Mutating a minibinder against a Bradyrhizobium YybH family protein

The target is a YybH family protein from an unclassified Bradyrhizobium.

Target sequence: MSPLPVANTDIVQFFRHWLESFAGYVREVDYASARPLFHPDVLAFGTHNDVIPGLDQWVSTQWNNVWPKTTDFHFVLDQTSILASADGTMATVIAPWASTGYHPDGSPFPRPGRATMVFARNGETWLCVHSHMSLNRGVPQASHANRPVKAW

Starting binder sequence: MKNIKKLFKILFEKFDKLLELENEVYKEEPTEPNQKLMKLVRKMKKETIEMYQEAFKIEAKLRQ

Structure prediction before any mutation:
């Protein structure tokens, strides 16, 4: 039986830290720091859209509608798997995530989901080239209220 | 390859310590000094990820 192509320790640790960094940028609504993590032609699935081609379109449609309206976005690293191609040029991150959404009356609800993200060493740098994020079944699609935010 | 592995270990430990510190600062009131501290910690985390990328470039050349 051939085992899953689990990435080596250095790649696993890098992507665990990549996920922590990206989740931090989501919580901070820090597009400027998050953008360089992605190929400019990244292909994304939103939670309800067909393929979103390119980072600019993904930011303008998905990020703008989600990041400012949710809190506490984080990956569940204990349940995260990181696979890599034999030549170490492609990697796939499979990670559950969770956040808090808000009803129109401001009451919170749990907003868990899953991510599959594909990375390529474009030249010598790892960039995310595909992101597929979905909500768990039964989670409300929209988050409505202004989130409670610290001044940082 | 032995020294590049040591570098990765240093970077991993640095990032983890910065993440722990960020979480501790986040629990404080956002006073002006605490905001400056948070900005510095976040900058250091961002630079550490960039250093990972540089380390991967070096590792790629060592594999050739």
């Amino acid at each position: 039986m051939s085992p899953l192509p689990v990435a080596n320790t250095d790649i696993v640790q890098f992507f665990r830290h990549w996920l922590e960094s990206f989740a931090g940028y989501v919580r901070e609504v820090d597009y400027a720091s998050a953008r360089p993590l992605f190929h400019p032609d990244v292909l994304a699935f939103g939670t309800h859209n067909d393929v979103i081609p390119g980072l600019d379109q993904w930011v303008s449609t998905q990020w703008n509608n989600v990041w400012p309206k949710t809190t506490d976005f984080h990956f569940v690293l204990d349940q995260t798997s990181i696979l890599a191609s034999a030549d170490g040029t492609m990697a796939t991150v499979i990670a559950p995530w969770a956040s808090t959404g808000y009803h129109p009356d401001g009451s919170p609800f749990p907003r868990p989901g899953r991510a599959t993200m594909v990375f390529a060493r474009n030249g010598e740098t790892w960039l995310c080239v595909h992101s597929h994020m979905s909500l768990n079944r039964g989670v409300p699609q929209a988050s409505h209220a202004n989130r409670p935010v610290k001044a940082w | 390859m032995k020294n590049i592995k040591k570098l990765f270990k240093i970077l991993f430990e640095k990032f983890d310590k910065l993440l722990e510190l960020e979480n501790e600062v986040y629990k404080e009131e956002p006073t002006e000094p605490n905001q400056k501290l948070m900005k510095l910690v976040r900058k250091m985390k961002k630079e550490t990820i960039e250093m990972y990328q540089e380390a991967f470039k070096i590792e790629a050349k060592l594999r050739q």

All structures here are modeled rather than measured, so read every effect on binding as a prediction.

Is Phe8Lys+Phe15Asn+Gln35Phe predicted to strengthen binding over the reference, the best design so far and at present the starting binder? No, predicted binding gets far weaker. In the binder's first helix, Phe8 rests against target Asp10, and Phe15 against target His17 and Glu20, while Gln35 in the second helix only grazes the target. The variant has no reliable placement. Losing both rings may be responsible, but the mutations cannot be separated.

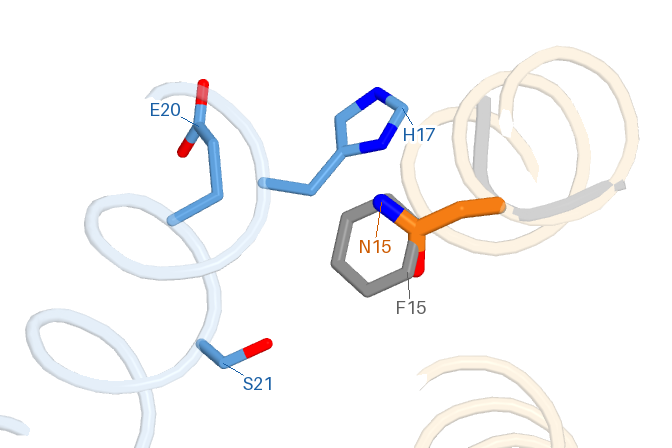
Phe15Asn overlaid on the earlier pose near target His17, Glu20 and Ser21, with the old side chain gray, the new one orange and target residues blue. Only one of the repeated predictions is pictured each time, with dashes for its possible hydrogen bonds; the text counts only contacts that most of the models share.

What binding outcome is expected for Glu22Thr? Predicted binding is likely severely impaired relative to the reference. Binder Glu22, in the first helix, lies near the similarly charged target Glu28, so a neutral replacement might seem helpful. Yet the variant cannot be placed with confidence, which the contacts do not explain.

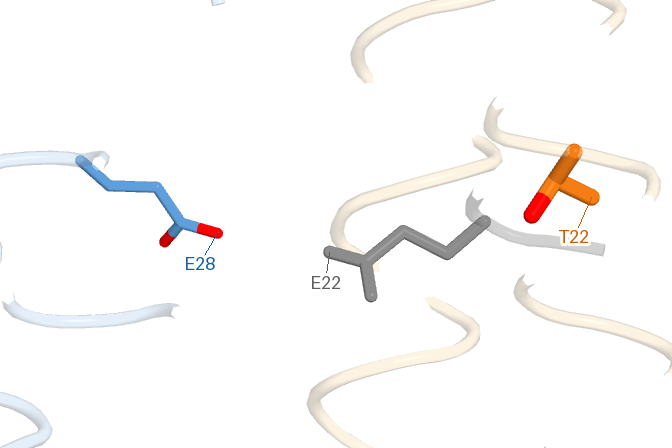
Glu22Thr overlaid on the earlier pose, with target Glu28.

Is the predicted effect of Ile49Leu+Gln53Glu on affinity positive, negative or null? Strongly negative. In the second helix, binder Ile49 touches target His17, and leucine also reaches Phe14 and Trp18. Binder Gln53 packs against target Phe14, Thr125 and Trp126 and hydrogen bonds to the Trp126 backbone. Glutamate loses both interactions with Trp126, perhaps because it lacks the amide's hydrogen bond donor.

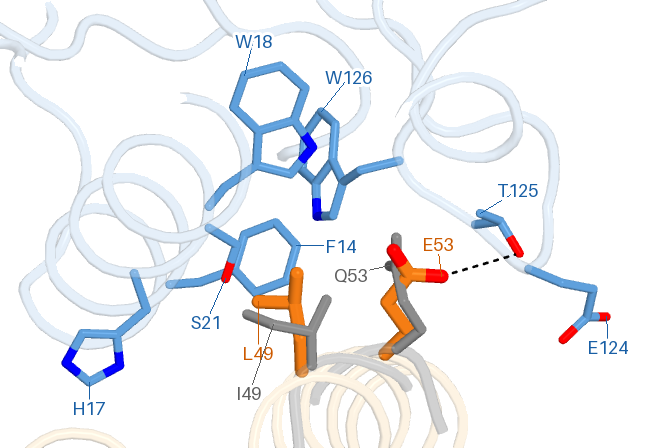
Ile49Leu+Gln53Glu with target Phe14, His17, Trp18, Thr125 and Trp126.

Is modeled binding better after Tyr52Ser+Phe56Tyr, or not? Not better; it is worse. Binder Tyr52 packs against target Phe14 and His17 and hydrogen bonds to the latter, while binder Phe56 nestles among target Ile11, Phe14, Arg121 and Trp126. Both replacements barely reach the target, and the pose shifts. The first helix loses its contacts with target Asp10 and its hydrogen bond to His17, and new contacts, including a salt bridge to target Arg16, apparently fail to compensate.

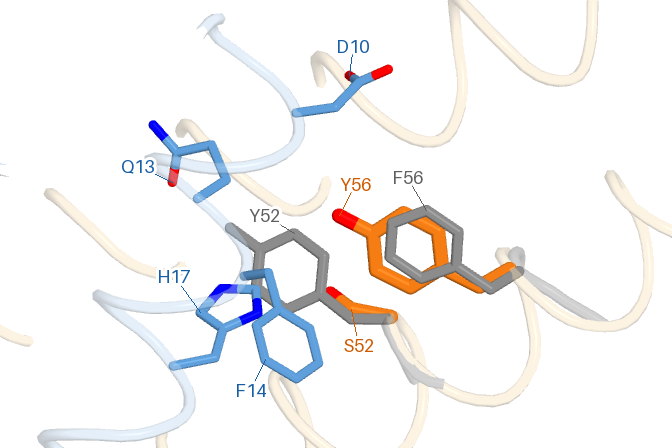
Tyr52Ser+Phe56Tyr with the old binder overlaid on the new pose, beside target Asp10, Gln13, Phe14 and His17.

Does predicted binding drop with Phe12Met+Phe15Ala+Tyr26Leu? Yes, it drops steeply. Three aromatic rings leave the first helix: Phe12 from against target Asp10, Gln13 and His17, Phe15 from His17 and Glu20, and Tyr26 from Lys150 and Trp152. No dependable pose remains, plausibly because so much packing surface goes at once.

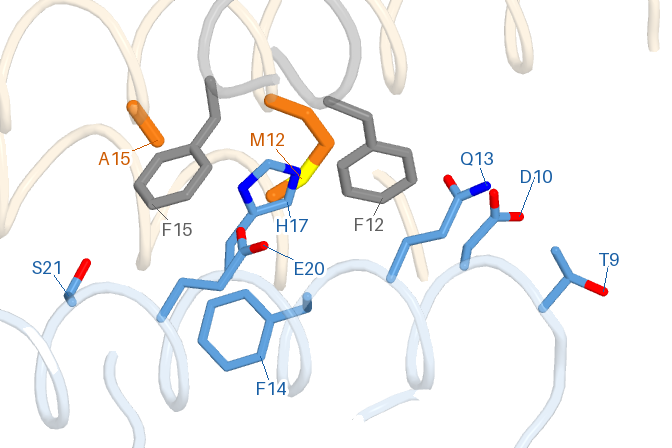
Phe12Met and Phe15Ala with target Asp10, Gln13, His17 and Glu20.

Would Leu19Phe+Asn34Arg be expected to bind less well than the reference? Yes, much weaker binding is predicted. Binder Leu19 lies against target Glu20, and binder Asn34, early in the second helix, against target Trp152. Both replacements are bulkier and may not fit, although with no credible pose this remains a guess.

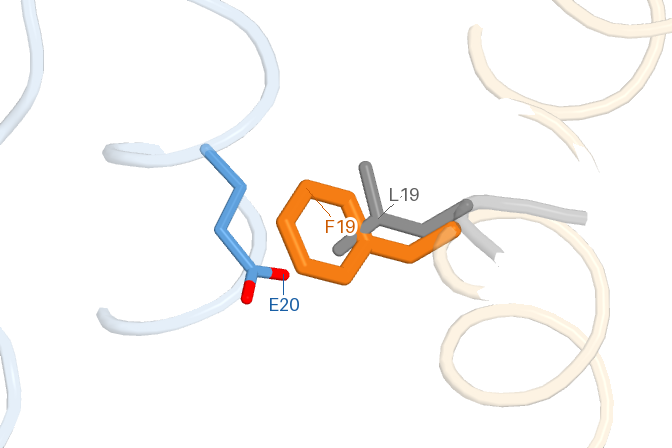
Leu19Phe with target Glu20.

Does Phe8Met+Met38Ala strengthen binding in the model? No, modeled binding gets far weaker. Binder Phe8 covers target Asp10 at one end of the interface, and binder Met38 meets target Trp152 at the other. Methionine lacks the flat ring, and alanine has little reach. The variant finds no reliable pose, and either mutation could be the cause.

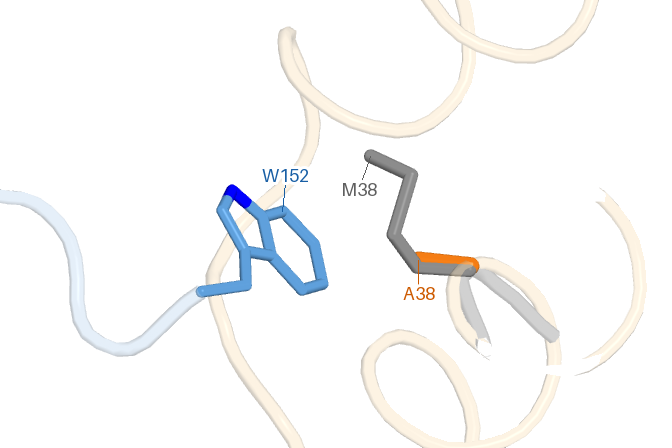
Met38Ala overlaid on the earlier pose, with target Trp152.

How is Phe56Val+Lys57Trp expected to fare? Binding is predicted to be greatly impaired relative to the reference. Valine probably cannot fill the space that binder Phe56 occupies among target Ile11, Phe14, Arg121 and Trp126. Next door, binder Lys57 lies against target Glu124, and tryptophan removes a positive charge beside that acid. The resulting placement is too uncertain to reveal new contacts.

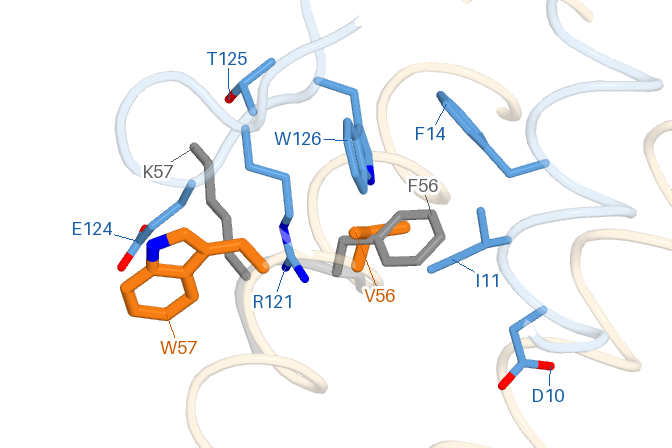
Phe56Val+Lys57Trp overlaid on the earlier pose, with target Ile11, Phe14, Arg121, Glu124 and Trp126.

Is the computed effect of Phe15Ile+Tyr52Leu on affinity positive, negative or null? Negative, by a wide margin. Binder Phe15 and Tyr52 both contact target His17, one from each helix. Branched aliphatic side chains may fit this surface poorly, but there is no trustworthy pose, and the pair does not show which mutation matters more.

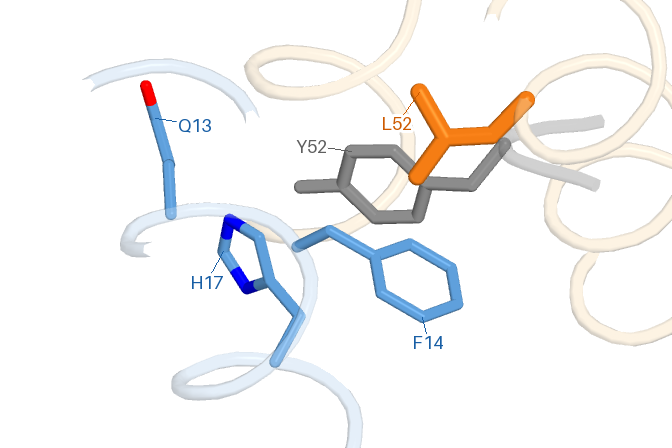
Tyr52Leu with target Gln13, Phe14 and His17.

Is predicted binding better after Lys36Glu, or not? Not better; it is about the same. Neither lysine nor glutamate makes steady contact with the target from this second-helix position, which probably explains why the charge reversal is tolerated. The reference is still the starting binder.

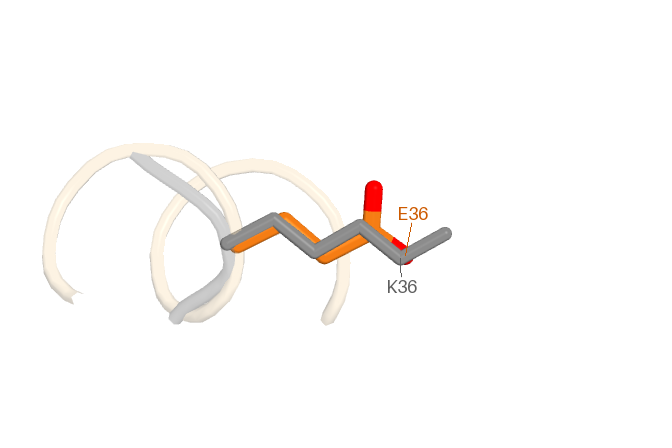
Lys36Glu, with no target residue close enough to be drawn.

Does modeled binding drop with Phe15His? Yes, it drops sharply, and no convincing pose remains. This mutation isolates binder position 15. Histidine is aromatic but smaller and more polar, so the result suggests that the surface formed by target His17 and Glu20 prefers a larger, more hydrophobic ring.

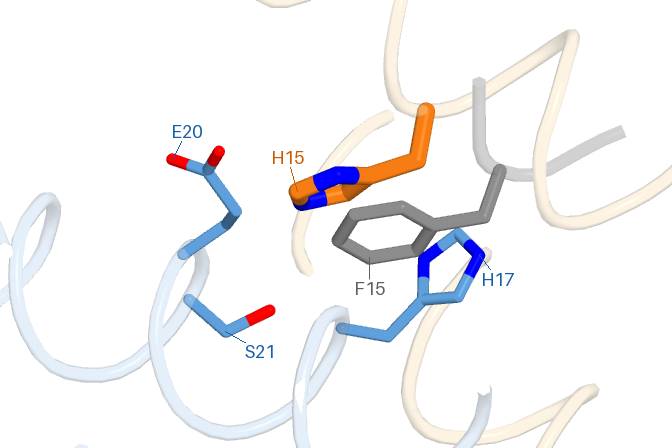
Phe15His with target His17, Glu20 and Ser21.

Would one expect Leu21Val+Tyr52Leu+Gln53Arg to have lower predicted affinity than the reference? Yes, far weaker binding is expected. Binder Leu21 has no steady target contact, whereas binder Tyr52 and Gln53 both pack against target Phe14, with hydrogen bonds to target His17 and the Trp126 backbone, respectively. Long, charged arginine may suit the glutamine's site poorly, but the variant cannot be placed reliably and no single mutation can be blamed.

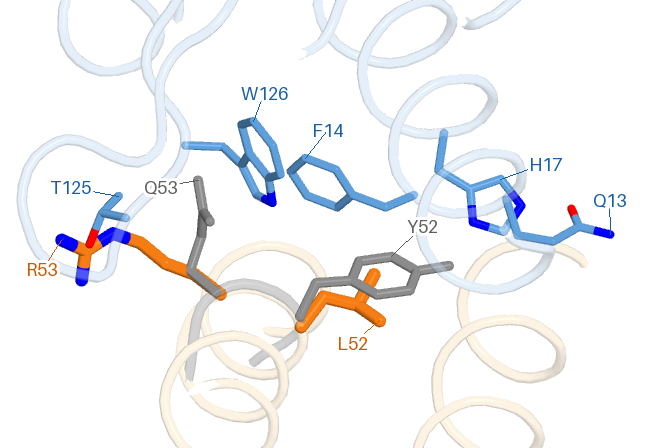
Tyr52Leu and Gln53Arg overlaid on the earlier pose, with target Phe14, His17, Thr125 and Trp126.

Is Ile49Leu predicted to strengthen binding? Yes, it strengthens predicted binding and becomes the reference. Isoleucine touches only target His17, while leucine, branching farther from the backbone, also reaches target Phe14 and Trp18. Better hydrophobic packing is the likely reason. The result also points to Gln53Glu as the harmful partner in the earlier pairing.

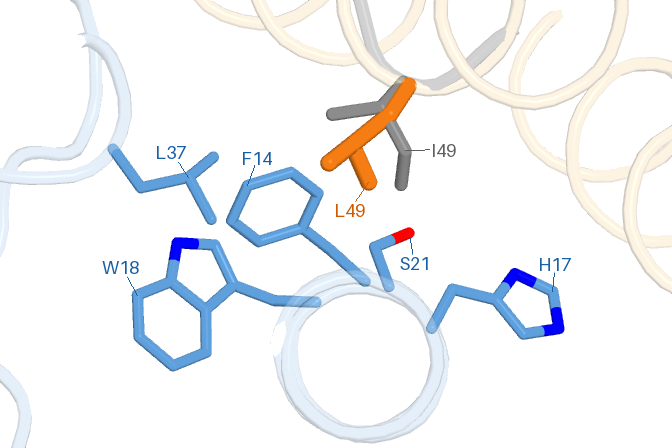
Ile49Leu with target Phe14, His17 and Trp18.

What binding outcome is expected for Phe15Leu+Tyr26Glu? Modeled binding is likely much impaired relative to the reference. Leucine removes the binder's ring from target His17 and Glu20. Binder Tyr26 packs against target Lys150 and Trp152 and has a backbone hydrogen bond with Lys150. Glutamate might pair with that lysine but offers little surface to a tryptophan, and no dependable pose emerges.

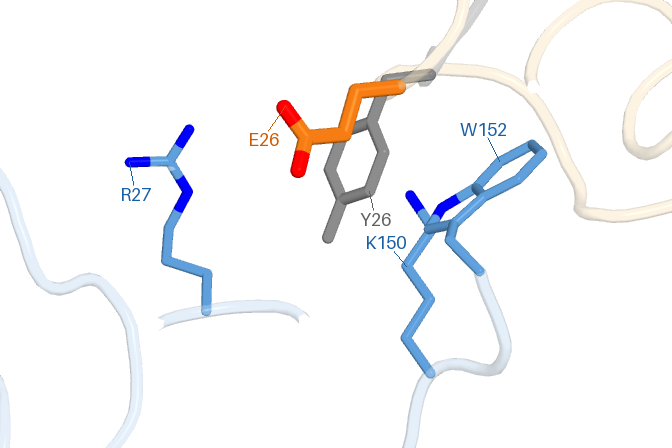
Tyr26Glu with target Arg27, Lys150 and Trp152.

Is the predicted effect of Phe15Tyr+Arg42Lys on affinity positive, negative or null? Positive, and both mutations enter the reference. Binder Tyr15 keeps the ring against target His17 and Glu20 and adds hydrogen bonds to target Ser21 and the backbone of His17 and Ser21. Binder Lys42 retains the salt bridge to target Glu28 but loses arginine's packing against it and Trp152, and binder Tyr26 loses contact with target Lys150. The new hydroxyl plausibly outweighs these losses, though it is not tested alone.

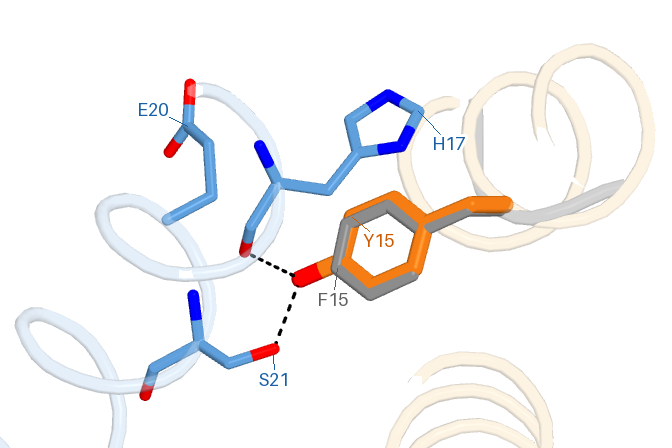
Phe15Tyr with target His17, Glu20 and Ser21.

Is computed binding better after Leu49Asp+Tyr52Leu, or not? Not better; it is far worse. Aspartate puts a charge where binder Leu49 packs against target Phe14, His17 and Trp18, which is probably costly on such an aromatic patch. Binder position 52 also loses its ring and its hydrogen bond to target His17. The variant has no reliable placement.

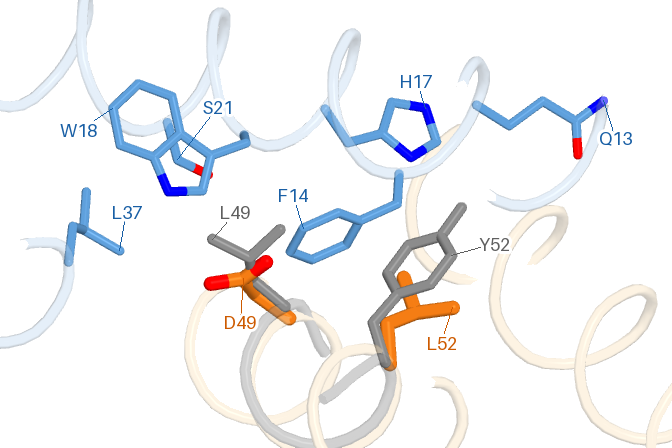
Leu49Asp+Tyr52Leu overlaid on the earlier pose, with target Phe14, His17 and Trp18.

Does predicted binding drop with Phe56Gln? Yes, it drops heavily, leaving no credible pose. Made alone, this mutation shows that binder Phe56 matters in the model. A flexible polar amide is presumably a poor substitute for a nonpolar ring among target Ile11, Phe14, Arg121 and Trp126.

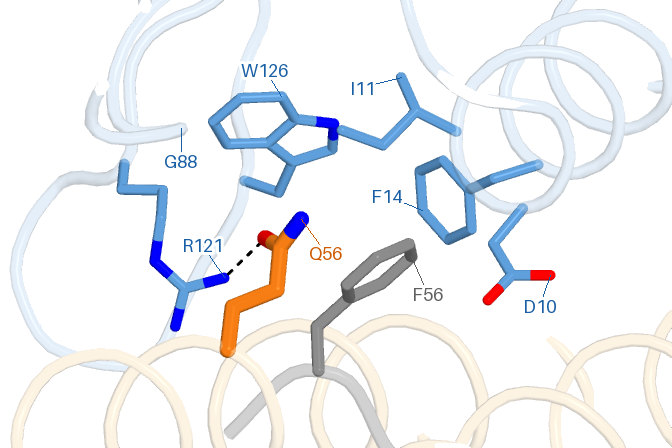
Phe56Gln with target Ile11, Phe14, Arg121 and Trp126.

Would Glu28Lys+Lys42Arg+Tyr52Ser be expected to bind less well than the reference? No; far better binding is predicted, and this variant becomes the reference. Binder position 28, in the loop between the helices, only brushes the target's tail before and after. Binder Arg42 regains its packing against target Glu28 and keeps the salt bridge. Binder Ser52 gives up target His17 but still touches Phe14. Elsewhere, binder Phe12 now reaches target Phe14, and binder Tyr26 recovers its contacts with target Lys150. The helices may seat better, but no one mutation can take the credit. Serine's success here also suggests that Phe56Tyr was the problem in their earlier pairing, although the background differs.

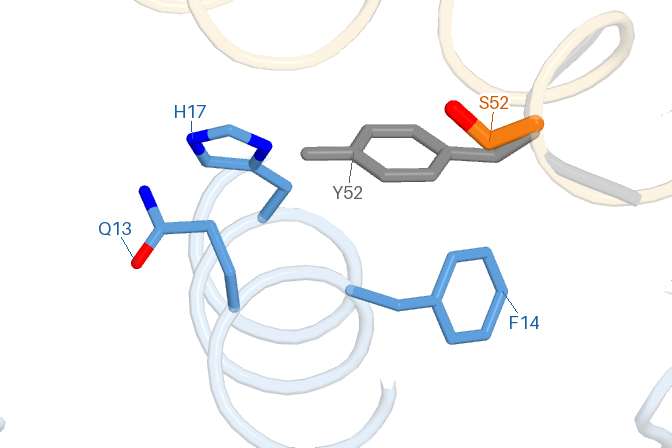
Tyr52Ser with target Gln13, Phe14 and His17.

Does Gln35Met strengthen binding in the model? No, modeled binding stays about the same, and the mutation is not kept. Both side chains lie against target Trp152 from the binder's second helix, so their similar length may matter more than their polarity.

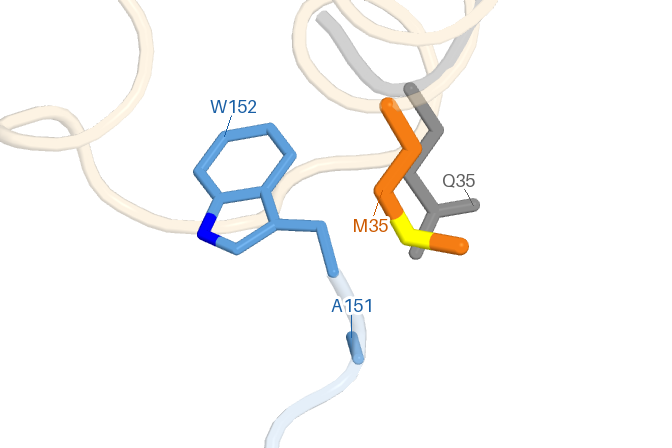
Gln35Met with target Ala151 and Trp152.

The best design overall carries Phe15Tyr+Glu28Lys+Ile49Leu+Tyr52Ser, with position 42 back at its original arginine. It is predicted to bind far better than the starting binder, and its interface is modeled with confidence.

Final binder sequence: MKNIKKLFKILFEKYDKLLELENEVYKKEPTEPNQKLMKLVRKMKKETLEMSQEAFKIEAKLRQ

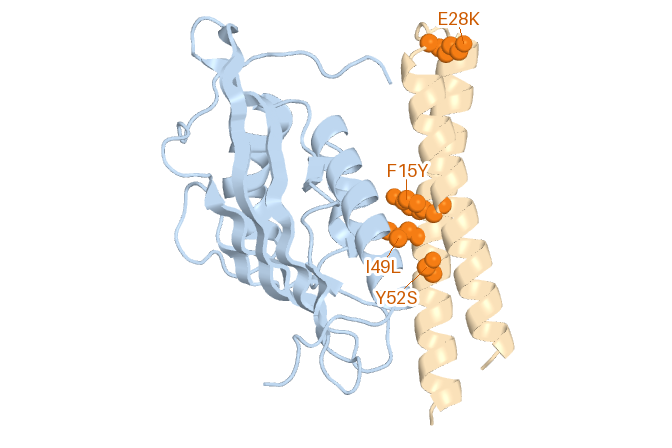
The final complex, with the target pale blue, the binder pale orange and the side chains that differ from the start as orange spheres.

The predictions favor a binder that covers the target's aromatic patch at Phe14, His17 and Trp18. That means leucine at binder position 49, phenylalanine at 56 reaching toward target Ile11 and Trp126, and a large ring at 15, where tyrosine can also hydrogen bond to target Ser21. They favor keeping binder Gln53 for its hydrogen bond to the target's Trp126 backbone. Position 52 needs no ring, since the best design has serine there.

Around this center, the favored design keeps binder Phe8 and Phe12 against the target helix bearing Asp10, and binder Tyr26, Asn34 and Met38 around target Trp152, although these positions are only changed in combination. Salt bridges join binder Lys5, Arg42 and Glu59 to target Asp10, Glu28 and Arg121, respectively. Binder position 36 tolerates glutamate, and position 35 methionine.

The predictions argue against histidine at binder position 15, glutamine at 56 and glutamate at 53. With less certainty, they disfavor other non-aromatic residues at 15 and 56, tyrosine at 56, leucine at 52, and aspartate at 49 or arginine at 53. They also favor leaving binder Glu22 in place over changing it to threonine, despite the nearby negative charge on the target.